Mutating a minibinder against a glutaredoxin-like protein

The target is the glutaredoxin-like protein C5orf63 homolog from Nematocera, or possibly one domain of it: MRRVFPWSCRRHSHRGKPTVTLFSTEACTLCHDVVQELQPFQERIELEVVDIGRKENVRFLRLYRYDIPVIFLNGEFISEHRLNLQLFRRKLEEFELYE

The starting design is a helical minibinder of 85 residues: QLSEARRELREAKAKLDYMERVLREENSAAYEDFSQLKAKFDKAYDILMRGRAPSEASMVVRLRDDVKDLYEIIKEYGYGEEFGL

Predicted complex (target, then binder):
Amino acid sequence: MRRVFPWSCRRHSHRGKPTVTLFSTEACTLCHDVVQELQPFQERIELEVVDIGRKENVRFLRLYRYDIPVIFLNGEFISEHRLNLQLFRRKLEEFELYE
Amino acid sequence: QLSEARRELREAKAKLDYMERVLREENSAAYEDFSQLKAKFDKAYDILMRGRAPSEASMVVRLRDDVKDLYEIIKEYGYGEEFGL
Repeated sequence: MRRVFPWSCRRHSHRGKPTVTLFSTEACTLCHDVVQELQPFQERIELEVVDIGRKENVRFLRLYRYDIPVIFLNGEFISEHRLNLQLFRRKLEEFELYE
Repeated sequence: QLSEARRELREAKAKLDYMERVLREENSAAYEDFSQLKAKFDKAYDILMRGRAPSEASMVVRLRDDVKDLYEIIKEYGYGEEFGL
């Protein structure tokens, strides 16, 4: 009986995909534009969309209601009002190179 | 109307600054919640008062909403009576 051994030698270099957090509402047209702009990156990121209109998110509504869409990459602020695509690409590439 | 709004917001900012100092000494959880929004208020307030707002009417609306929300945070942490809210 033969068994396939797991690949464990890459554990320290394998980190999974970074999380992109988008603060948004369902009615936010600019937020939908950001989702579309992020589509080419879907294999390289985990997209977390936070609906600030939900009751459990009132603290985020207070912070961001006039600034959505607000975008973070792994907790680092990228931009508000629109996706800063140039900065996003640079930060994503930096994460992928050093992580 | 705009000069009246500026006077109102100047008075609110002074009160909010005092509240922030009190929270920093008395309640770190309240301070953290309050100060996150207060920092955004302070930035927008400076933009308005320096005459740099793209739309002064829109900025006044935003600032008034921030004041209301900051007062709600104060009340949620039980400081409403202490600050007369």

The site on the target is a helical stretch that includes Arg59, Arg62 and Leu63, followed by a loop carrying Arg65, Tyr66 and Asp67. Its arginines offer both positive charge and long stems to pack against. All structures and binding effects described here are computed, and none has been measured.

From the binder's second helix, Leu37 rests on target Arg62, while Lys40 lies against target Leu63 and forms a salt bridge with target Asp67. From the third helix, binder Arg62 and Asp65 meet target Tyr66, with Asp65 making a hydrogen bond. Binder Asp69, Ile73 and Glu76 surround target Arg62, and Asp69 also pairs with target Arg65. Each round mutates the best design so far, called the template, and is compared with it.

Round 1. With Arg62→Met/Asp65→Glu in the binder's third helix, predicted binding suffers. Both original residues lie against target Tyr66, whereas the variant cannot be placed reliably on the target. Removing a charge and lengthening a hydrogen-bonding side chain may disturb the fit around that ring, but the two effects cannot be separated. The starting design remains the template.

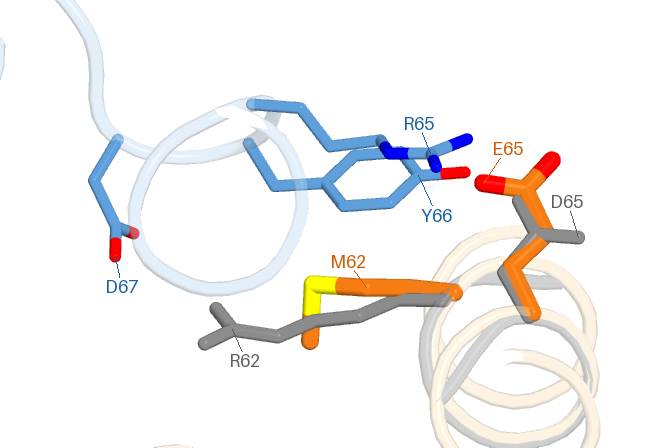
Arg62→Met/Asp65→Glu laid onto the earlier pose near target Arg65, Tyr66 and Asp67, with old side chains gray, new ones orange and target residues blue. In every panel, a dashed line is a polar contact in that particular model; the text goes by what most predictions agree on, which may be fewer bonds.

Round 2. When you put Asp33→Glu/Asp66→Tyr into the binder, predicted affinity rises sharply. Neither aspartate has a lasting contact with the target. Glu33, on the second helix, now forms a salt bridge with target Arg59, probably thanks to its extra methylene. Binder Tyr66, on the third, sets its ring against target Tyr66, and binder Gln36 gains a contact with target Leu63. Either mutation or both could account for the gain, and the pair is carried forward as the new template.

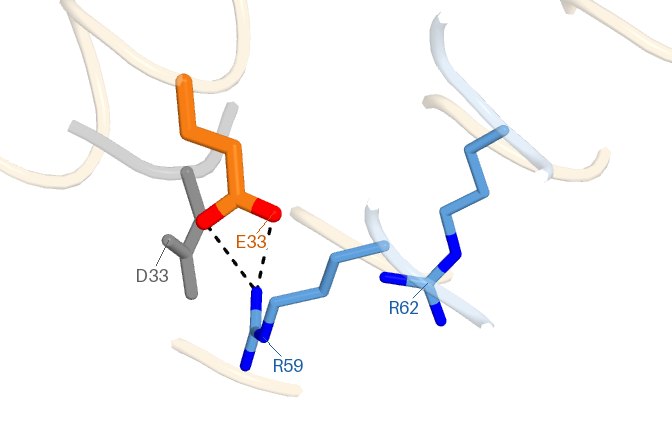
Asp33→Glu with target Arg59 and Arg62.

Round 3. Once Leu48→Phe/Val61→Ile is made, the modelled interaction stays about as strong as the template's. Binder position 48, on the second helix, makes no steady contact with either side chain. Position 61, on the third, only grazes target Tyr66 before and after. The added bulk finds little to engage, and neither mutation is kept.

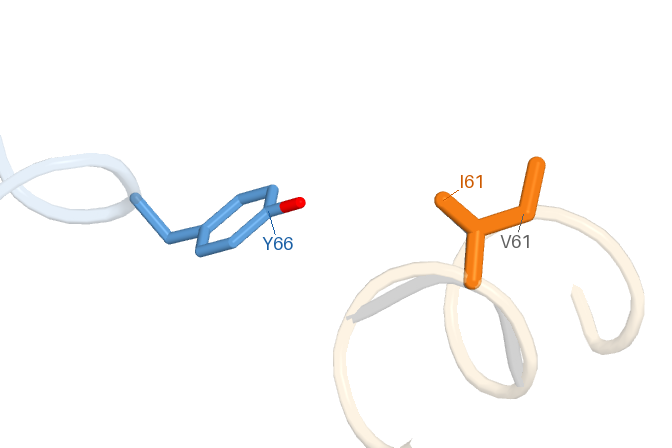
Val61→Ile near target Tyr66, with the old binder laid onto the new pose.

Round 4. Glu20→Leu/Tyr45→Phe is predicted to leave the binder about equally potent at binding the target. These positions, on its first and second helices, form no stable contacts in either version. That probably explains why losing a charge and a hydroxyl matters so little. The template stands.

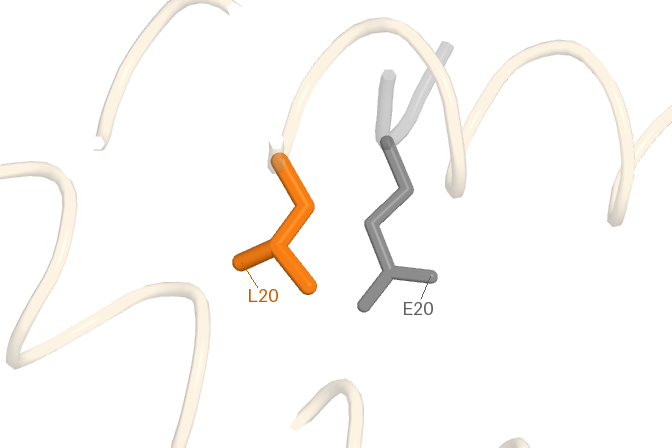
Glu20→Leu, with no target residue close enough to draw.

Round 5. With Arg62→Leu/Glu76→Trp, predicted binding suffers badly. In the template, binder Arg62 leans on target Tyr66, and binder Glu76 forms salt bridges with target Arg59 and Arg62. Neutral tryptophan cannot supply that charge pairing, and leucine is shorter than arginine. The variant has no trustworthy pose, and this round cannot divide the loss between its mutations. Both are dropped.

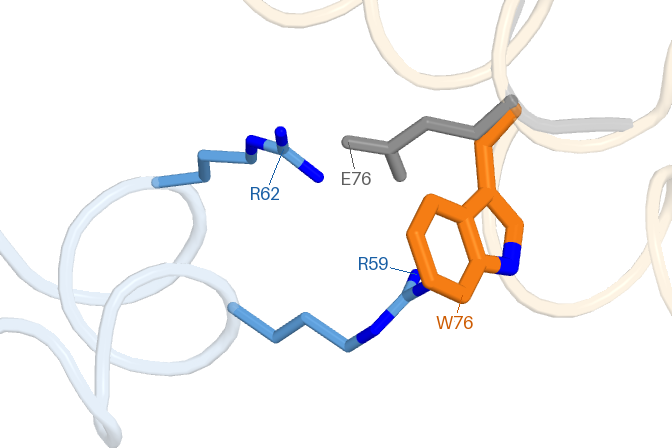
Glu76→Trp laid onto the earlier pose, with target Arg59 and Arg62.

Round 6. When you put Val61→Ile into the binder alone, predicted affinity holds. As in round 3, both side chains just brush target Tyr66. One more carbon at the rim of the interface seems too little to make a useful contact, so valine stays.

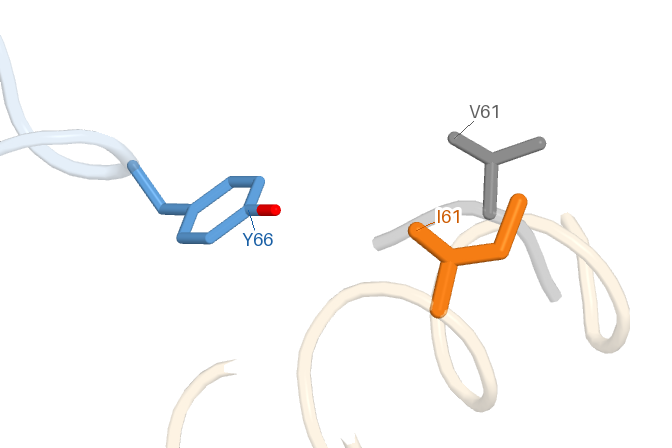
Val61→Ile beside target Tyr66.

Round 7. Once Lys15→Arg is made, the computed interaction is essentially preserved. This swap on the binder's first helix keeps the positive charge, and neither residue engages the target. The template is unchanged.

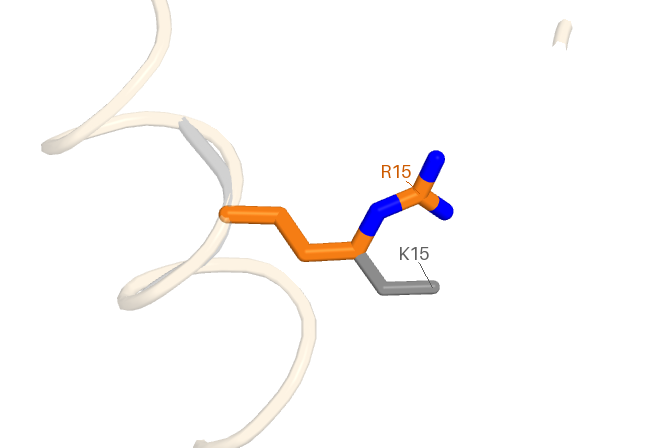
Lys15→Arg, with the old binder laid onto the new pose and no target residue near enough to show.

Round 8. Tyr45→Phe alone leaves the binder's expected potency about level with the template's. Neither ring makes steady contact with the target, so the hydroxyl appears dispensable, in agreement with round 4. The mutation is not kept.

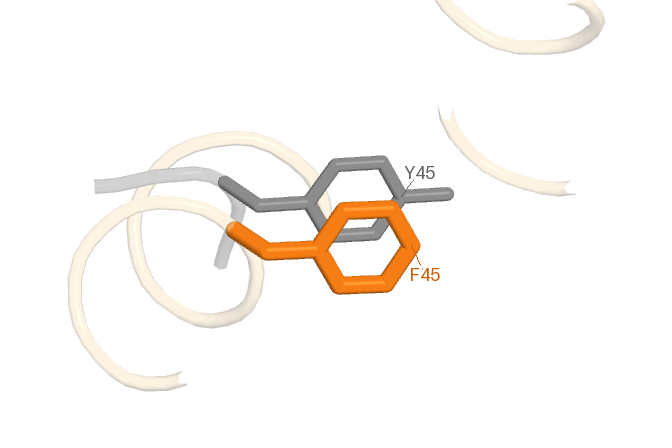
Tyr45→Phe, with no target residue within drawing range.

Round 9. With Leu2→Ser/Leu48→Phe, predicted binding is largely unaffected. Position 2 lies at the start of the binder's first helix, and like position 48 it has no lasting target contact before or after. Shrinking one side chain and enlarging the other offers no evident advantage, and both leucines remain.

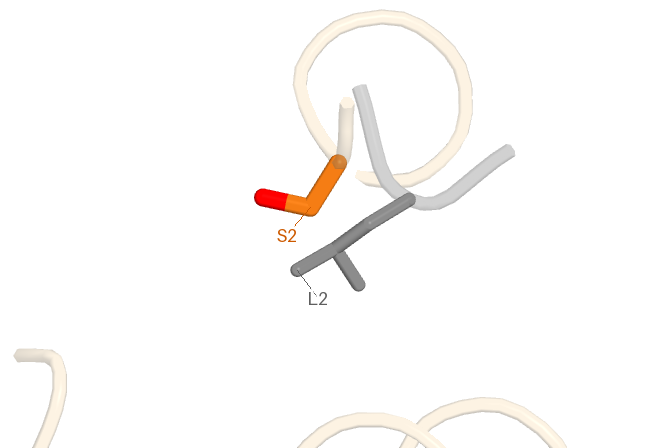
Leu2→Ser, with no target residue close enough to appear.

Round 10. When you put Glu76→Tyr into the binder, predicted affinity falls steeply. The salt bridges to target Arg59 and Arg62 disappear, and the tyrosine makes no steady contact in their place. An aromatic ring can stack on arginine, but this position seems to need a negative charge, which also fits round 5. Glu76 is retained.

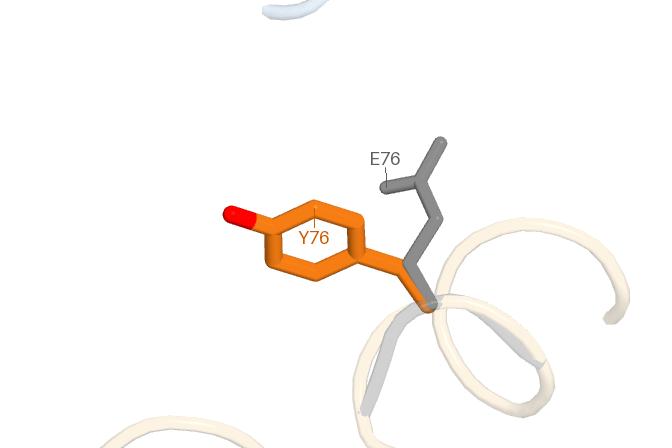
Glu76→Tyr, with the old binder laid onto the new pose and no target residue near enough to draw.

Round 11. Once Leu37→Met is made, the modelled interaction is severely undermined. In the template, binder Leu37 nestles against target Arg62 and Leu63, but the variant yields no dependable pose. Methionine is hydrophobic and similar in size, so the contacts do not readily explain so large a loss. Leucine's branched shape may be what fits here, and it stays.

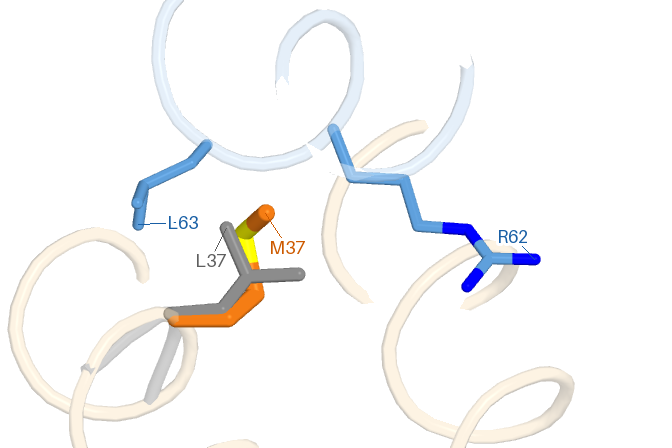
Leu37→Met laid onto the earlier pose, with target Arg62 and Leu63.

Round 12. Glu76→Thr is predicted to render the binder far less potent. Short, neutral threonine gives up the glutamate's salt bridges and only skims target Arg62. Binder Glu33 also loses its bridge to target Arg59, suggesting that the two glutamates support one charged network. Since small and large replacements both fare poorly, lost charge is a likelier cause than crowding. The template is kept.

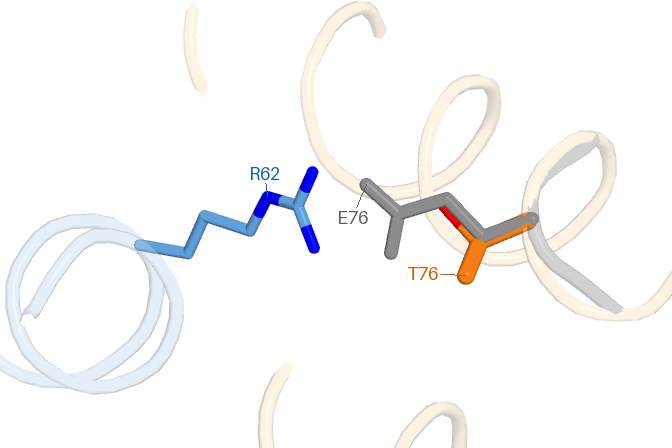
Glu76→Thr near target Arg62, with the old binder laid onto the new pose.

Round 13. With Glu33→Asp/Leu37→Trp, predicted binding suffers heavily. The pair shortens the acid that reaches target Arg59 and puts a bulky ring where leucine meets target Arg62 and Leu63. No convincing pose emerges. The result fits the sensitivity of binder position 37 seen in round 11, although either mutation could contribute. Neither is adopted.

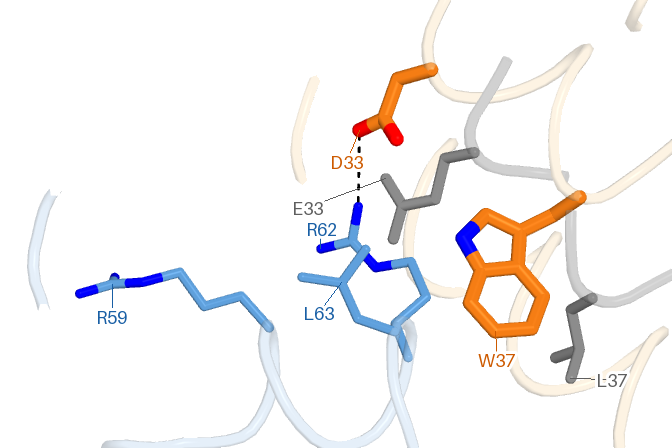
Glu33→Asp/Leu37→Trp with target Arg59, Arg62 and Leu63.

Round 14. When you put Arg62→Val into the binder, predicted affinity falls. Valine still lies against target Tyr66, so the contacts alone do not explain the decline. All the replacements tried here, including those in rounds 1 and 5, are uncharged and shorter, which hints that arginine's charge or reach suits the aromatic ring. Binder Arg62 stays.

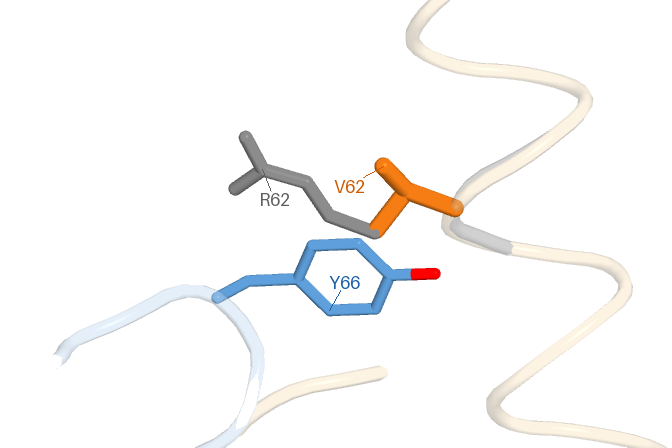
Arg62→Val beside target Tyr66, with the old binder laid onto the new pose.

Round 15. Once Lys40→Met is made, the computed interaction is greatly weakened. In the template, binder Lys40 lies along target Leu63, donates a hydrogen bond to its backbone and pairs with target Asp67. Methionine lacks the charged amino group and hardly reaches either residue. Binder Glu33 also loses target Arg59, and binder Tyr66 loses target Tyr66. The lysine thus appears to anchor the wider interface, and it is retained.

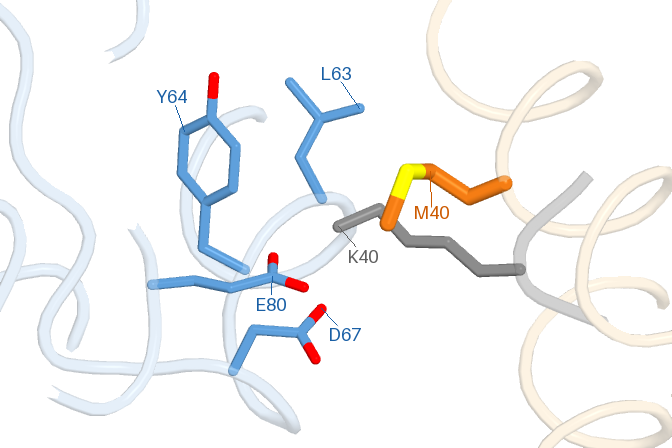
Lys40→Met with target Leu63, Tyr64, Asp67 and Glu80.

Round 16. Glu33→Asn is expected to make the binder less potent. Asparagine is shorter and neutral, and the salt bridge to target Arg59 vanishes with nothing to replace it. Aspartate also makes no steady contact here in the starting design, so this position probably needs reach as well as charge. Glu33 remains.

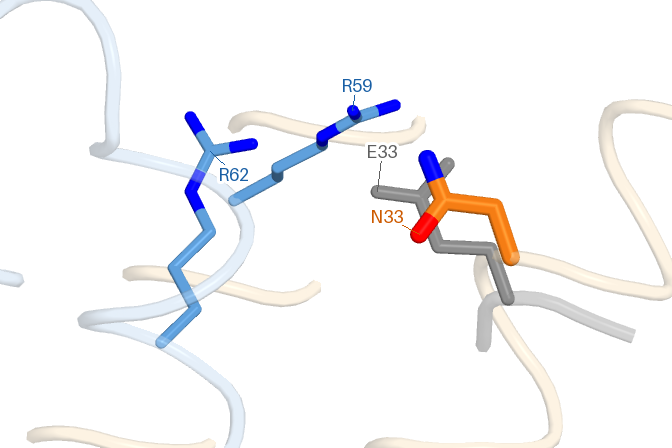
Glu33→Asn with target Arg59 and Arg62.

Round 17. With Asp69→Trp, predicted binding improves. In the template, this third-helix aspartate rests on target Arg62 but no longer shows its initial salt bridge to target Arg65. Tryptophan spreads across target Arg62, Arg65 and Tyr66, and binder Glu72 gains a salt bridge to target Arg62. The broad indole ring probably suits this surface of arginine side chains and a tyrosine, while nearby glutamates supply the countercharge. This variant becomes the template.

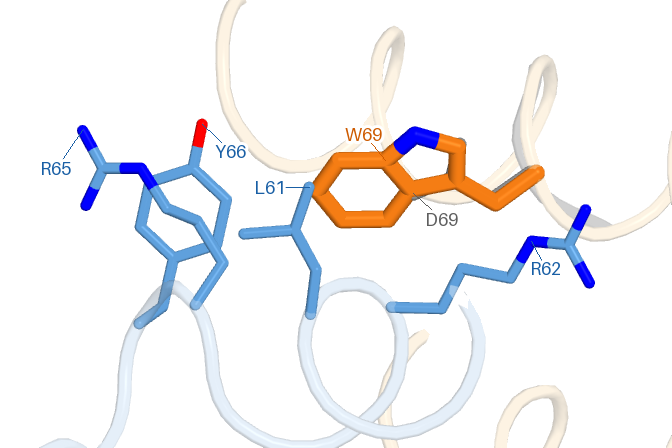
Asp69→Trp with target Leu61, Arg62, Arg65 and Tyr66.

The best design overall carries Asp33→Glu/Asp66→Tyr/Asp69→Trp. It is predicted to bind far better than the starting design, and its interface is modelled with confidence.

Its sequence is: QLSEARRELREAKAKLDYMERVLREENSAAYEEFSQLKAKFDKAYDILMRGRAPSEASMVVRLRDYVKWLYEIIKEYGYGEEFGL

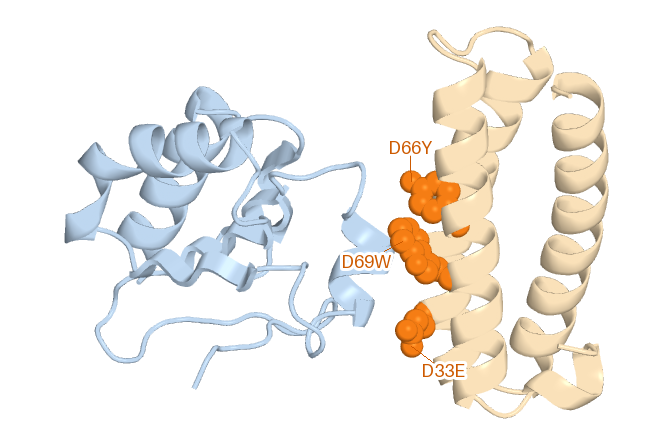
The whole final complex, with the target pale blue, the binder pale orange and the side chains that differ from the start as orange spheres.

Against this target, the predictions favor long acidic side chains facing Arg59 and Arg62. In the final model, binder Glu33 pairs with both, while Glu72 and Glu76 pair with target Arg62. They also favor leucine at binder position 37, against target Arg62 and Leu63, and lysine at 40, holding the backbone of target Leu63 and the charge of target Asp67. Binder Gln36 and Ile73 add packing, though neither is tested by mutation.

Toward the target's loop, the predictions favor tryptophan at binder position 69, with binder Arg62, Asp65 and Tyr66 gathered around target Tyr66. The evidence for the last two comes only from contacts and paired mutations. The changes to avoid are removing the charge at binder positions 33, 40, 62 or 76, and replacing Leu37, even with a similar hydrophobic residue. The mutations tried at binder positions 2, 15, 20, 45, 48 and 61, which touch the target little or not at all, leave predicted binding about where it is.